Mutations in a nanobody designed against large ribosomal subunit protein bL17m

The starting nanobody covers a largely helical surface of large ribosomal subunit protein bL17m, where a phenylalanine and a proline lie near several glutamates, and it also reaches the target's N-terminal segment. Every structure and binding outcome described here comes from prediction, and none has been measured.

Target sequence: MAAIRTRPLENLLKFKPKNKEKRKVLYKKLITALVQYERIETTINRCHDLSRVASRMIDLAKEGDEETINSWITEKHLIPKVFGHLLPRYQDQVNGYTKVYKIPPRKRDMAKMGIVEFVGNNLPPLLPSDEELRNLKLQKLQEMSSKEIPHKGTPV

Starting nanobody: QVQLVETGGGLVQAGGSLRLSCAASGRTDSISIMAWFRQAPGTEREFVALILLSGIAQYADSVKGRFVISRDNDKNMAYLQMNSLKSEDTAIYYCGARPRGTRLPIRSPGGYLYWGQGTQVTVSS

Computed backbone of the complex, before any changes:
Amino acid sequence: MAAIRTRPLENLLKFKPKNKEKRKVLYKKLITALVQYERIETTINRCHDLSRVASRMIDLAKEGDEETINSWITEKHLIPKVFGHLLPRYQDQVNGYTKVYKIPPRKRDMAKMGIVEFVGNNLPPLLPSDEELRNLKLQKLQEMSSKEIPHKGTPV
Amino acid sequence: QVQLVETGGGLVQAGGSLRLSCAASGRTDSISIMAWFRQAPGTEREFVALILLSGIAQYADSVKGRFVISRDNDKNMAYLQMNSLKSEDTAIYYCGARPRGTRLPIRSPGGYLYWGQGTQVTVSS
């Protein structure tokens, strides 16, 4: 039986750290964490690279390339989640599986930070919905017309 | 180089159950995914269920919750337990097998190189 060639994730990365092997280990940890938690925080460049890796992982799952995904994910108990939960979520679309958000720099070193998440996760939204934003604007207009001390607003 | 034989089809009343079997022989170590597709007259072959070598299953929305796919890798068998059958389930059911390393969508019939002869399932009302 001939061995099935796996597809390396490092070819998807634009950001090139000094050590190629450490880069590969890092992104295996990052994609594993993203599968487990569906939302992670890291530096913005890593978020963009991880977005590409995650998108390719979903496309590979659509092709049934279990061996490549097995080589990427370090916690093997998460492989069923990729094929059983994540893949069906995106079965009818060709892109748009992840989203990256910029967040304030980390104070200790002022690193440019981001959050990357799988779209359609069960976590609380990071941004208000359009309806929530509209309601907040209406609430502010009502407070201005009454000229009263603003009451406690809607929780964040 | 891989032969597939379906069994277990037949006539059943609506609400009934059937269990289809698919026996694989030949170079079965080359198979990664086994699947069931179905074809009603005047339609194209439709995905029903698939099961990965690891045992992970997927189902078409129309059968989810009613059908259960399983496989026995040691016996090179795949099974489709069909419950709560409806008249809309009437079709010829085909077992397909997909070689390891195939790079086509797993729900598309185009990636399944090996097919059985089909077994008729008829659901009367």

Residues are numbered sequentially along each chain, without an antibody numbering scheme, and belong to the nanobody unless assigned to the target. Positions 29 to 33 lie in CDR1, 52 to 58 in CDR2, and 98 to 113 in CDR3. Each variant is made from and compared with the baseline, the best design so far.

Variant 1 is Leu52Phe + Arg100Val + Ile106Leu. Leu52 rests against target Glu66 and Phe83, Arg100 forms a salt bridge with target Glu67, and Ile106 lies against target Lys62 and Glu63. Computed binding goes down sharply. No reliable pose emerges, though the lost charge pair and the reshaped hydrophobic side chains are both plausible causes.

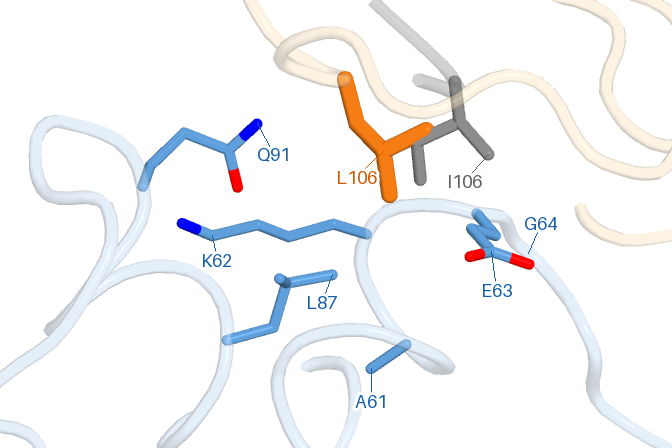
Ile106Leu near target Lys62, Glu63 and Leu87, with the old side chain in gray, the new one in orange and target residues in blue. Dashes in these pictures mark polar contacts in a single prediction; some don't hold up in repeat predictions, and the text doesn't count them.

Variant 2 carries Ile56Met + Arg98Ala + Arg103Ile. Ile56 contacts target Pro80 and Phe83, Arg98 hydrogen-bonds to the backbone of target Glu63, and Arg103 lies against the similarly charged target Arg7. Computed binding goes far down, leaving the nanobody's placement uncertain. Alanine has no side-chain hydrogen-bond donor, a loss that may outweigh any relief of repulsion at position 103.

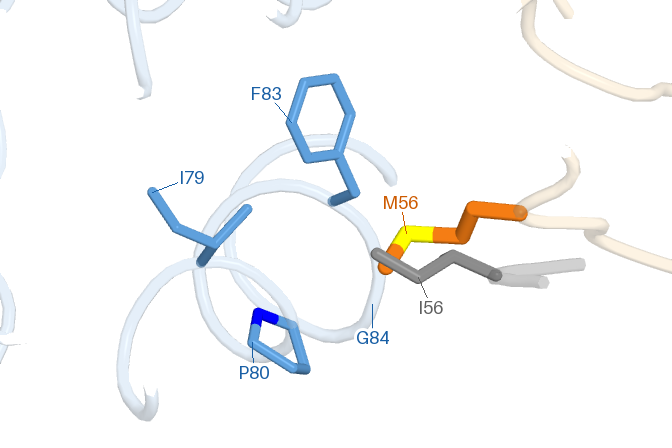
Ile56Met beside target Ile79, Pro80 and Phe83.

In variant 3, Asp29Met + Leu52Asn + Arg98Leu replaces an aspartate that grazes target Met1, the leucine on target Phe83 and the arginine bonded to target Glu63. Computed binding goes down steeply. The new contacts cannot be assigned, but a polar amide probably suits the aromatic ring poorly, and a leucine side chain cannot supply the hydrogen bond.

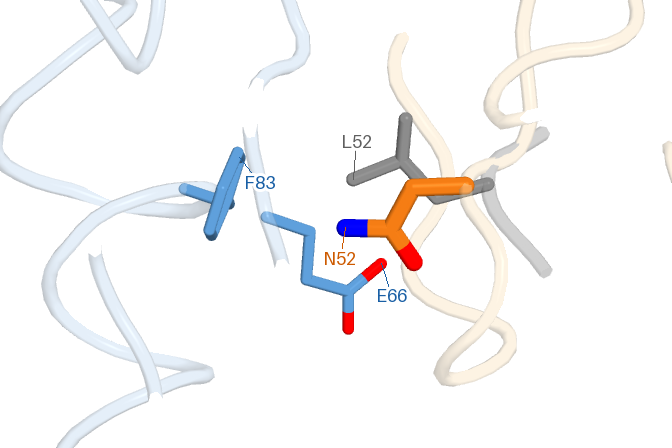
Leu52Asn with target Glu66 and Phe83.

Variant 4, Leu52Ile + Arg100Thr + Arg107Met, changes residues that meet target Phe83, Glu67 and Gln91, respectively. Computed binding goes down, and the complex has no dependable geometry. Removing two positive charges may weaken attraction to a site bearing several glutamates.

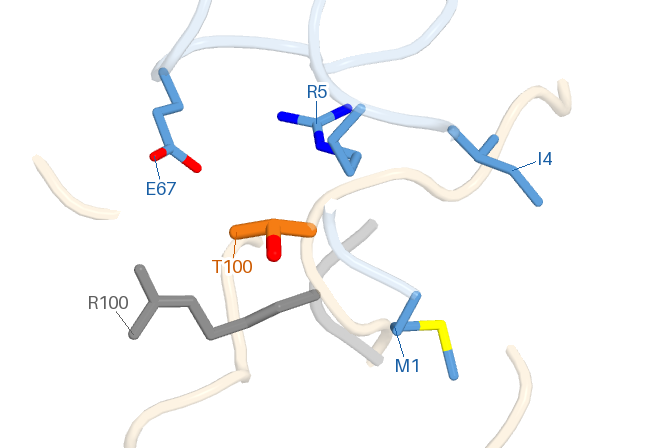
Arg100Thr near target Met1, Ile4 and Glu67.

Variant 5 combines Ile56Val + Arg100Lys + Arg103Tyr. Ile56 covers target Pro80 and Phe83, Arg100 reaches target Met1, Ile4 and Glu67, and Arg103 meets target Arg7. Computed binding goes down by a wide margin. With the pose unresolved, the effect of tyrosine cannot be separated from that of the two conservative mutations.

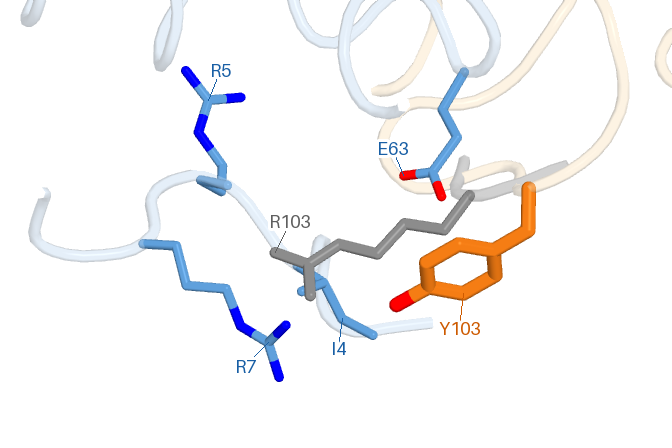
Arg103Tyr with target Ile4, Arg7 and Glu63.

Arg98Lys + Arg103Lys + Arg107Pro, variant 6, replaces the arginines at target Glu63, Arg7 and Gln91. Computed binding goes down markedly, and no trustworthy arrangement is found. Both lysines retain the charge, whereas proline removes it and restricts the backbone, possibly distorting CDR3.

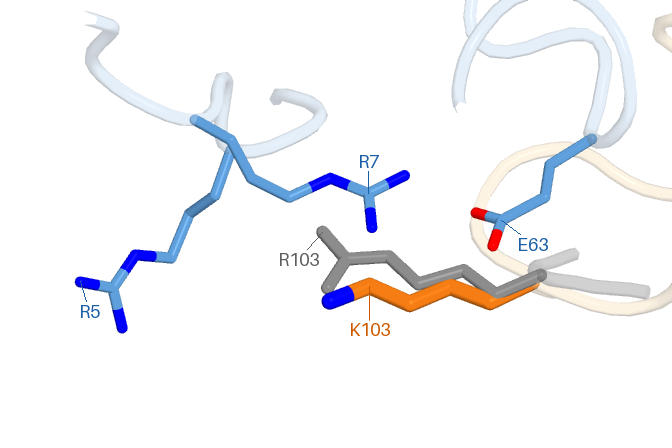
Arg103Lys superimposed on the baseline pose, with target Arg5, Arg7 and Glu63.

Variant 7 is Ser54Lys + Arg98His + Arg100Asn + Arg107Gln. Ser54 hydrogen-bonds to target Glu66, while the arginines meet target Glu63, Glu67 and Gln91. Here computed binding goes far down, with no clear docking position. Lysine could in principle pair with glutamate, but it may be too long for the serine's place, and three arginines are removed at the same time.

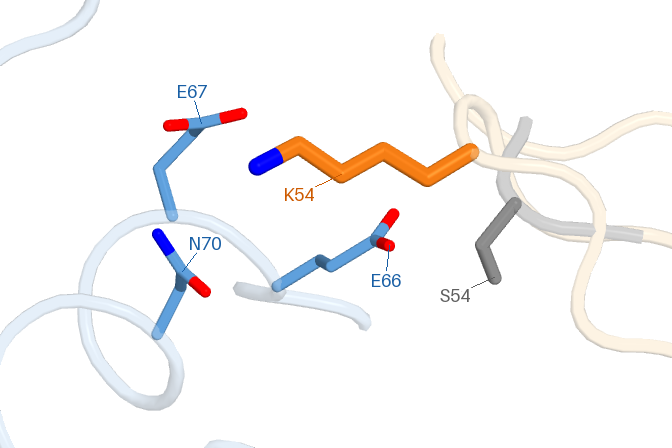
Ser54Lys near target Glu66, Glu67 and Asn70.

Variant 8 introduces Ile56Thr + Pro105Ala + Ile106Asp. Ile56 sits on target Pro80 and Phe83, Pro105 brushes target Lys62, and Ile106 shares a backbone hydrogen bond with that lysine. Computed binding goes down heavily. The pose is uncertain, but two hydrophobic side chains become polar, and the aspartate may be repelled by target Glu63.

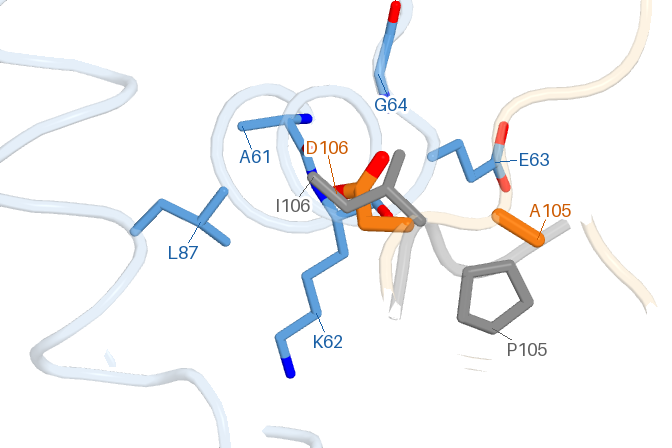
Ile106Asp + Pro105Ala overlaid on the baseline pose, with target Lys62, Glu63 and Gly64.

In variant 9, Leu52Pro + Arg98Lys + Gly101Ser alters the leucine on target Glu66 and Phe83, the donor to target Glu63, and a glycine at the edge of target Ile4. Computed binding goes down sharply, without a credible pose. Proline may disturb the CDR2 backbone as well as remove the leucine's reach.

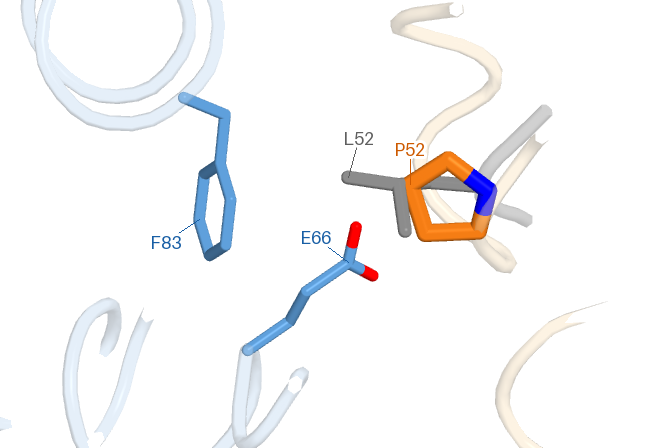
Leu52Pro beside target Glu66 and Phe83.

Variant 10 carries Arg98Lys + Arg100Lys + Ile106Met. Arg98 bonds to target Glu63, Arg100 pairs with target Glu67, and Ile106 rests on target Lys62 and Glu63. Computed binding goes up sharply, and all three mutations enter the baseline. Lys98 keeps the hydrogen bond, while Lys100 has no persistent contact, so the salt bridge appears dispensable. Met106 retains the backbone bond to target Lys62 and lies against target Glu63, Gly64 and Phe83. Elsewhere, Ile33 gains target Gly64, Ile56 leaves target Pro80, and Arg103 approaches another positive charge, target Arg56. The flexible methionine's reach to the aromatic ring is a plausible source of the gain, although its effect is not isolated.

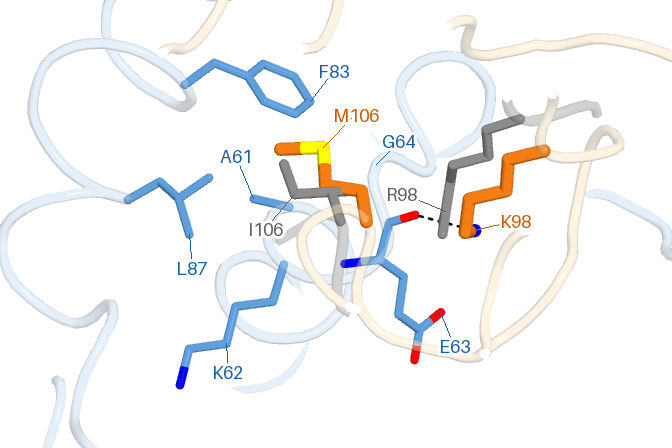
Ile106Met + Arg98Lys with target Lys62, Glu63, Gly64 and Phe83.

Variant 11, Ser54Phe + Lys98His + Met106Asp, changes the hydrogen-bond partners of target Glu66 and Glu63 and the methionine on target Phe83. Computed binding goes down steeply, and the interface cannot be modelled with confidence. As in variant 8, aspartate would put a negative charge near a glutamate, while phenylalanine lacks the serine's hydroxyl.

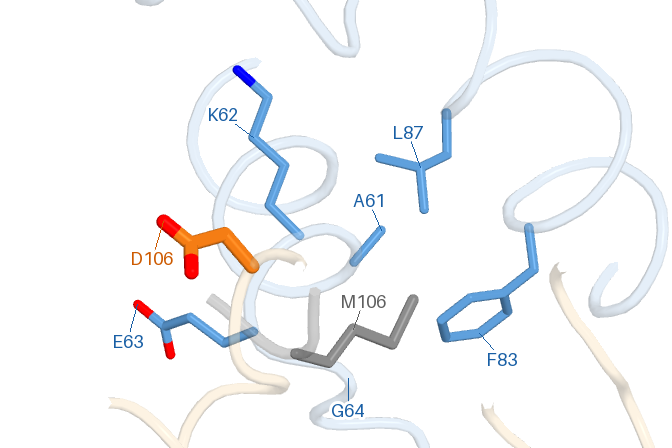
Met106Asp placed on the baseline pose, with target Lys62, Glu63 and Phe83.

Variant 12 is Ser54Lys + Ile56Gly + Gly101Ser. Ser54 bonds to target Glu66, Ile56 contacts target Phe83, and Gly101 skims target Ile4. Computed binding goes far down. No settled pose is available, but CDR2 probably loses both a short polar contact and hydrophobic surface.

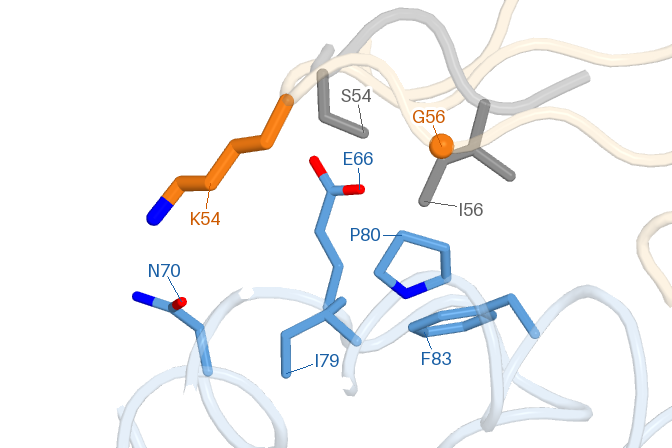
Ile56Gly + Ser54Lys near target Glu66, Pro80 and Phe83.

Variant 13 combines Gln58Val + Thr102Ser + Gly110Pro + Leu113Ala. Gln58 hydrogen-bonds to the backbone of target Phe83, Thr102 lies on target Met1, and the other two have no lasting target contact. Computed binding goes up, making this the baseline. Val58 only grazes target Phe83, Ser102 brushes target Glu63, and Pro110 and Ala113 remain without steady partners. However, Ile56 gains target Ile79 and Pro80, Lys100 meets target Ile4, and Arg103 is no longer near target Arg56. The benefit may be indirect, through loops that seat differently, and cannot be assigned to one mutation.

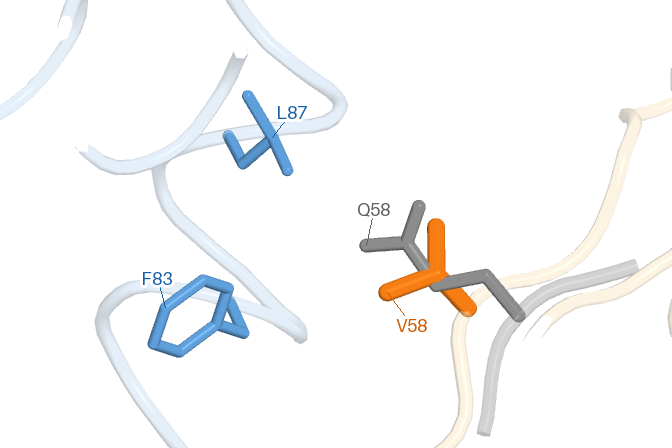
Gln58Val with target Phe83 and Leu87.

In variant 14, the mutations are Lys100Val + Ser102Lys + Pro105Trp + Arg107Tyr. Lys100 contacts target Ile4, Ser102 and Pro105 lightly touch target Glu63, and Arg107 rests on target Gln91. Computed binding goes down by a large margin. Val100 meets target Met1, Lys102 still skims target Glu63, Trp105 lies on target Lys62, and Tyr107 covers target Leu87 and Gln91. Meanwhile Ile56 loses target Ile79, and Met106 loses target Glu63 and Gly64. The aromatic rings flanking the methionine may make their contacts at the expense of its fit.

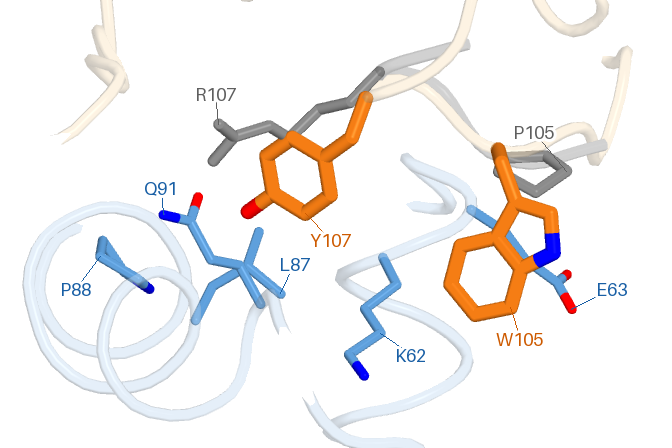
Arg107Tyr + Pro105Trp near target Lys62, Leu87 and Gln91.

Val58Tyr + Lys98Arg + Arg103Trp makes variant 15. Val58 grazes target Phe83, Lys98 bonds to target Glu63, and Arg103 lies against target Arg7 and Glu63. Computed binding goes down heavily, and the placement becomes unreliable. Arginine at 98 makes the hydrogen bond in the starting design, so the two bulky rings are the likelier causes.

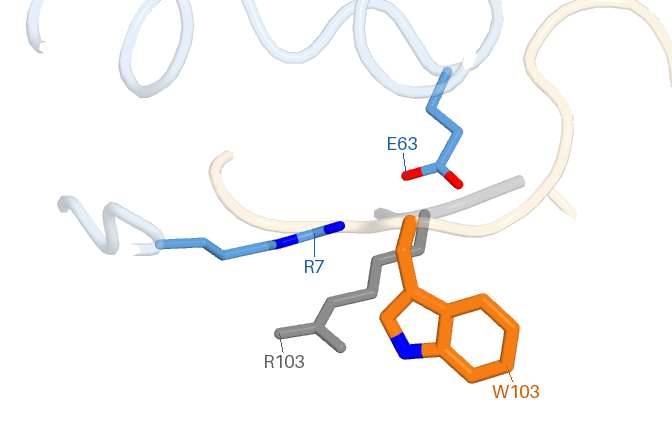
Arg103Trp with target Arg7 and Glu63.

Variant 16 carries Leu52Ile + Gly101Arg + Ser102Arg. Leu52 sits on target Glu66 and Phe83, while Gly101 and Ser102 make glancing contact with target Ile4 and Glu63, respectively. Computed binding goes far down, with no well-defined complex. Two long cationic side chains may crowd an already positive CDR3, and isoleucine's branching may fit less well at 52.

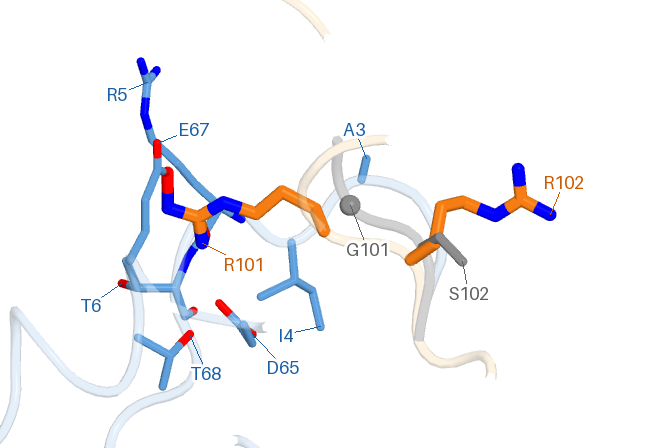
Gly101Arg + Ser102Arg near target Ile4, Arg5, Asp65 and Glu67.

Variant 17 is Leu52Met + Leu53His + Ile56Glu + Gly101Val. Leu52 contacts target Glu66 and Phe83, and Ile56 spans target Ile79, Pro80 and Phe83. Leu53 just reaches target Glu66, as Gly101 does target Ile4. Computed binding goes down sharply. Met52 preserves the leucine's contacts, His53 has no stable partner, and Val101 brushes target Ala3. Glu56 keeps only target Pro80, and Arg103 loses target Glu63. A carboxylate on the hydrophobic patch is a likely contributor.

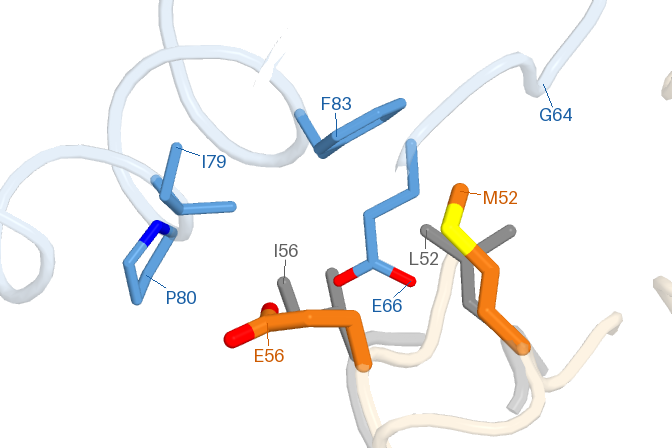
Ile56Glu + Leu52Met with target Glu66, Ile79, Pro80 and Phe83.

Variant 18 introduces Ser32Gly + Ala57Pro + Pro105Leu. Ser32 and Ala57 have no consistent target contact, and Pro105 skims target Lys62 and Glu63. Computed binding goes up, and the mutations are kept. Leu105 settles against target Lys62, while Gly32 and Pro57 gain no steady contact. Val58 now rests on target Phe83 as Ile56 leaves it, and Arg103 loses target Glu63. Leucine may suit the aliphatic stem of the lysine, though altered backbone flexibility could also contribute.

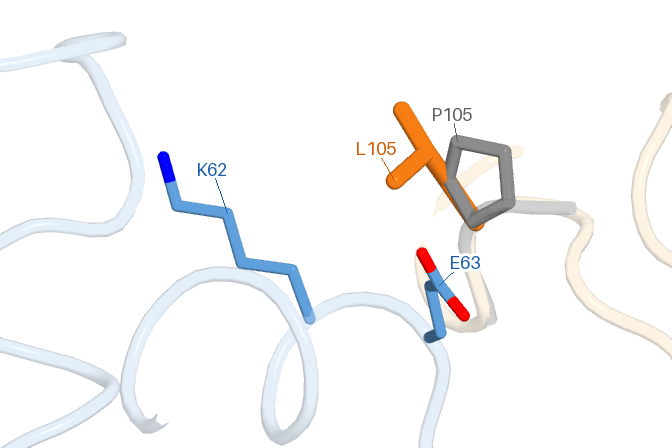
Pro105Leu beside target Lys62 and Glu63.

Variant 18 is the best design overall, with computed binding far above that of the starting nanobody. It carries Ser32Gly + Ala57Pro + Gln58Val + Arg98Lys + Arg100Lys + Thr102Ser + Pro105Leu + Ile106Met + Gly110Pro + Leu113Ala.

Final nanobody: QVQLVETGGGLVQAGGSLRLSCAASGRTDSIGIMAWFRQAPGTEREFVALILLSGIPVYADSVKGRFVISRDNDKNMAYLQMNSLKSEDTAIYYCGAKPKGSRLLMRSPPGYAYWGQGTQVTVSS

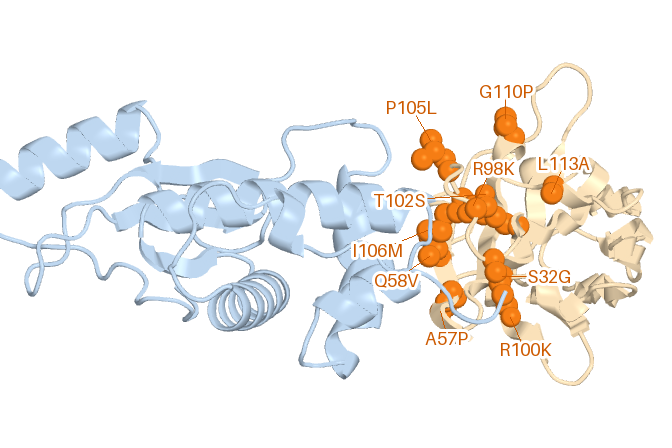
The whole final complex, with the target in pale blue, the nanobody in pale orange and side chains that differ from the start as orange spheres.

Because every variant changes several residues, preferences at single positions remain inferences. The predictions favor aliphatic side chains around target Ile79, Pro80 and Phe83, supplied by Leu52, Ile56, Val58 and the long, flexible Met106. Along target Lys62 to Gly64, they favor hydrophobic contact from Ile33, Leu105 and Met106, a backbone hydrogen bond from position 106, and a long donor such as lysine at 98. The small Ser54 bonds to target Glu66, and Arg107 lies on target Gln91. Arg103 stays despite its proximity to target Arg7, since every variant replacing it fares worse.

The predictions disfavor combinations that replace Leu52 or Gly101, enlarge Ser54, shrink Ile56 or make it polar, put aspartate at 106, or flank that position with aromatic rings. The starting salt bridge from position 100 and the hydrogen bond from position 58 can both be given up in designs whose computed binding goes up as hydrophobic contact extends around target Phe83.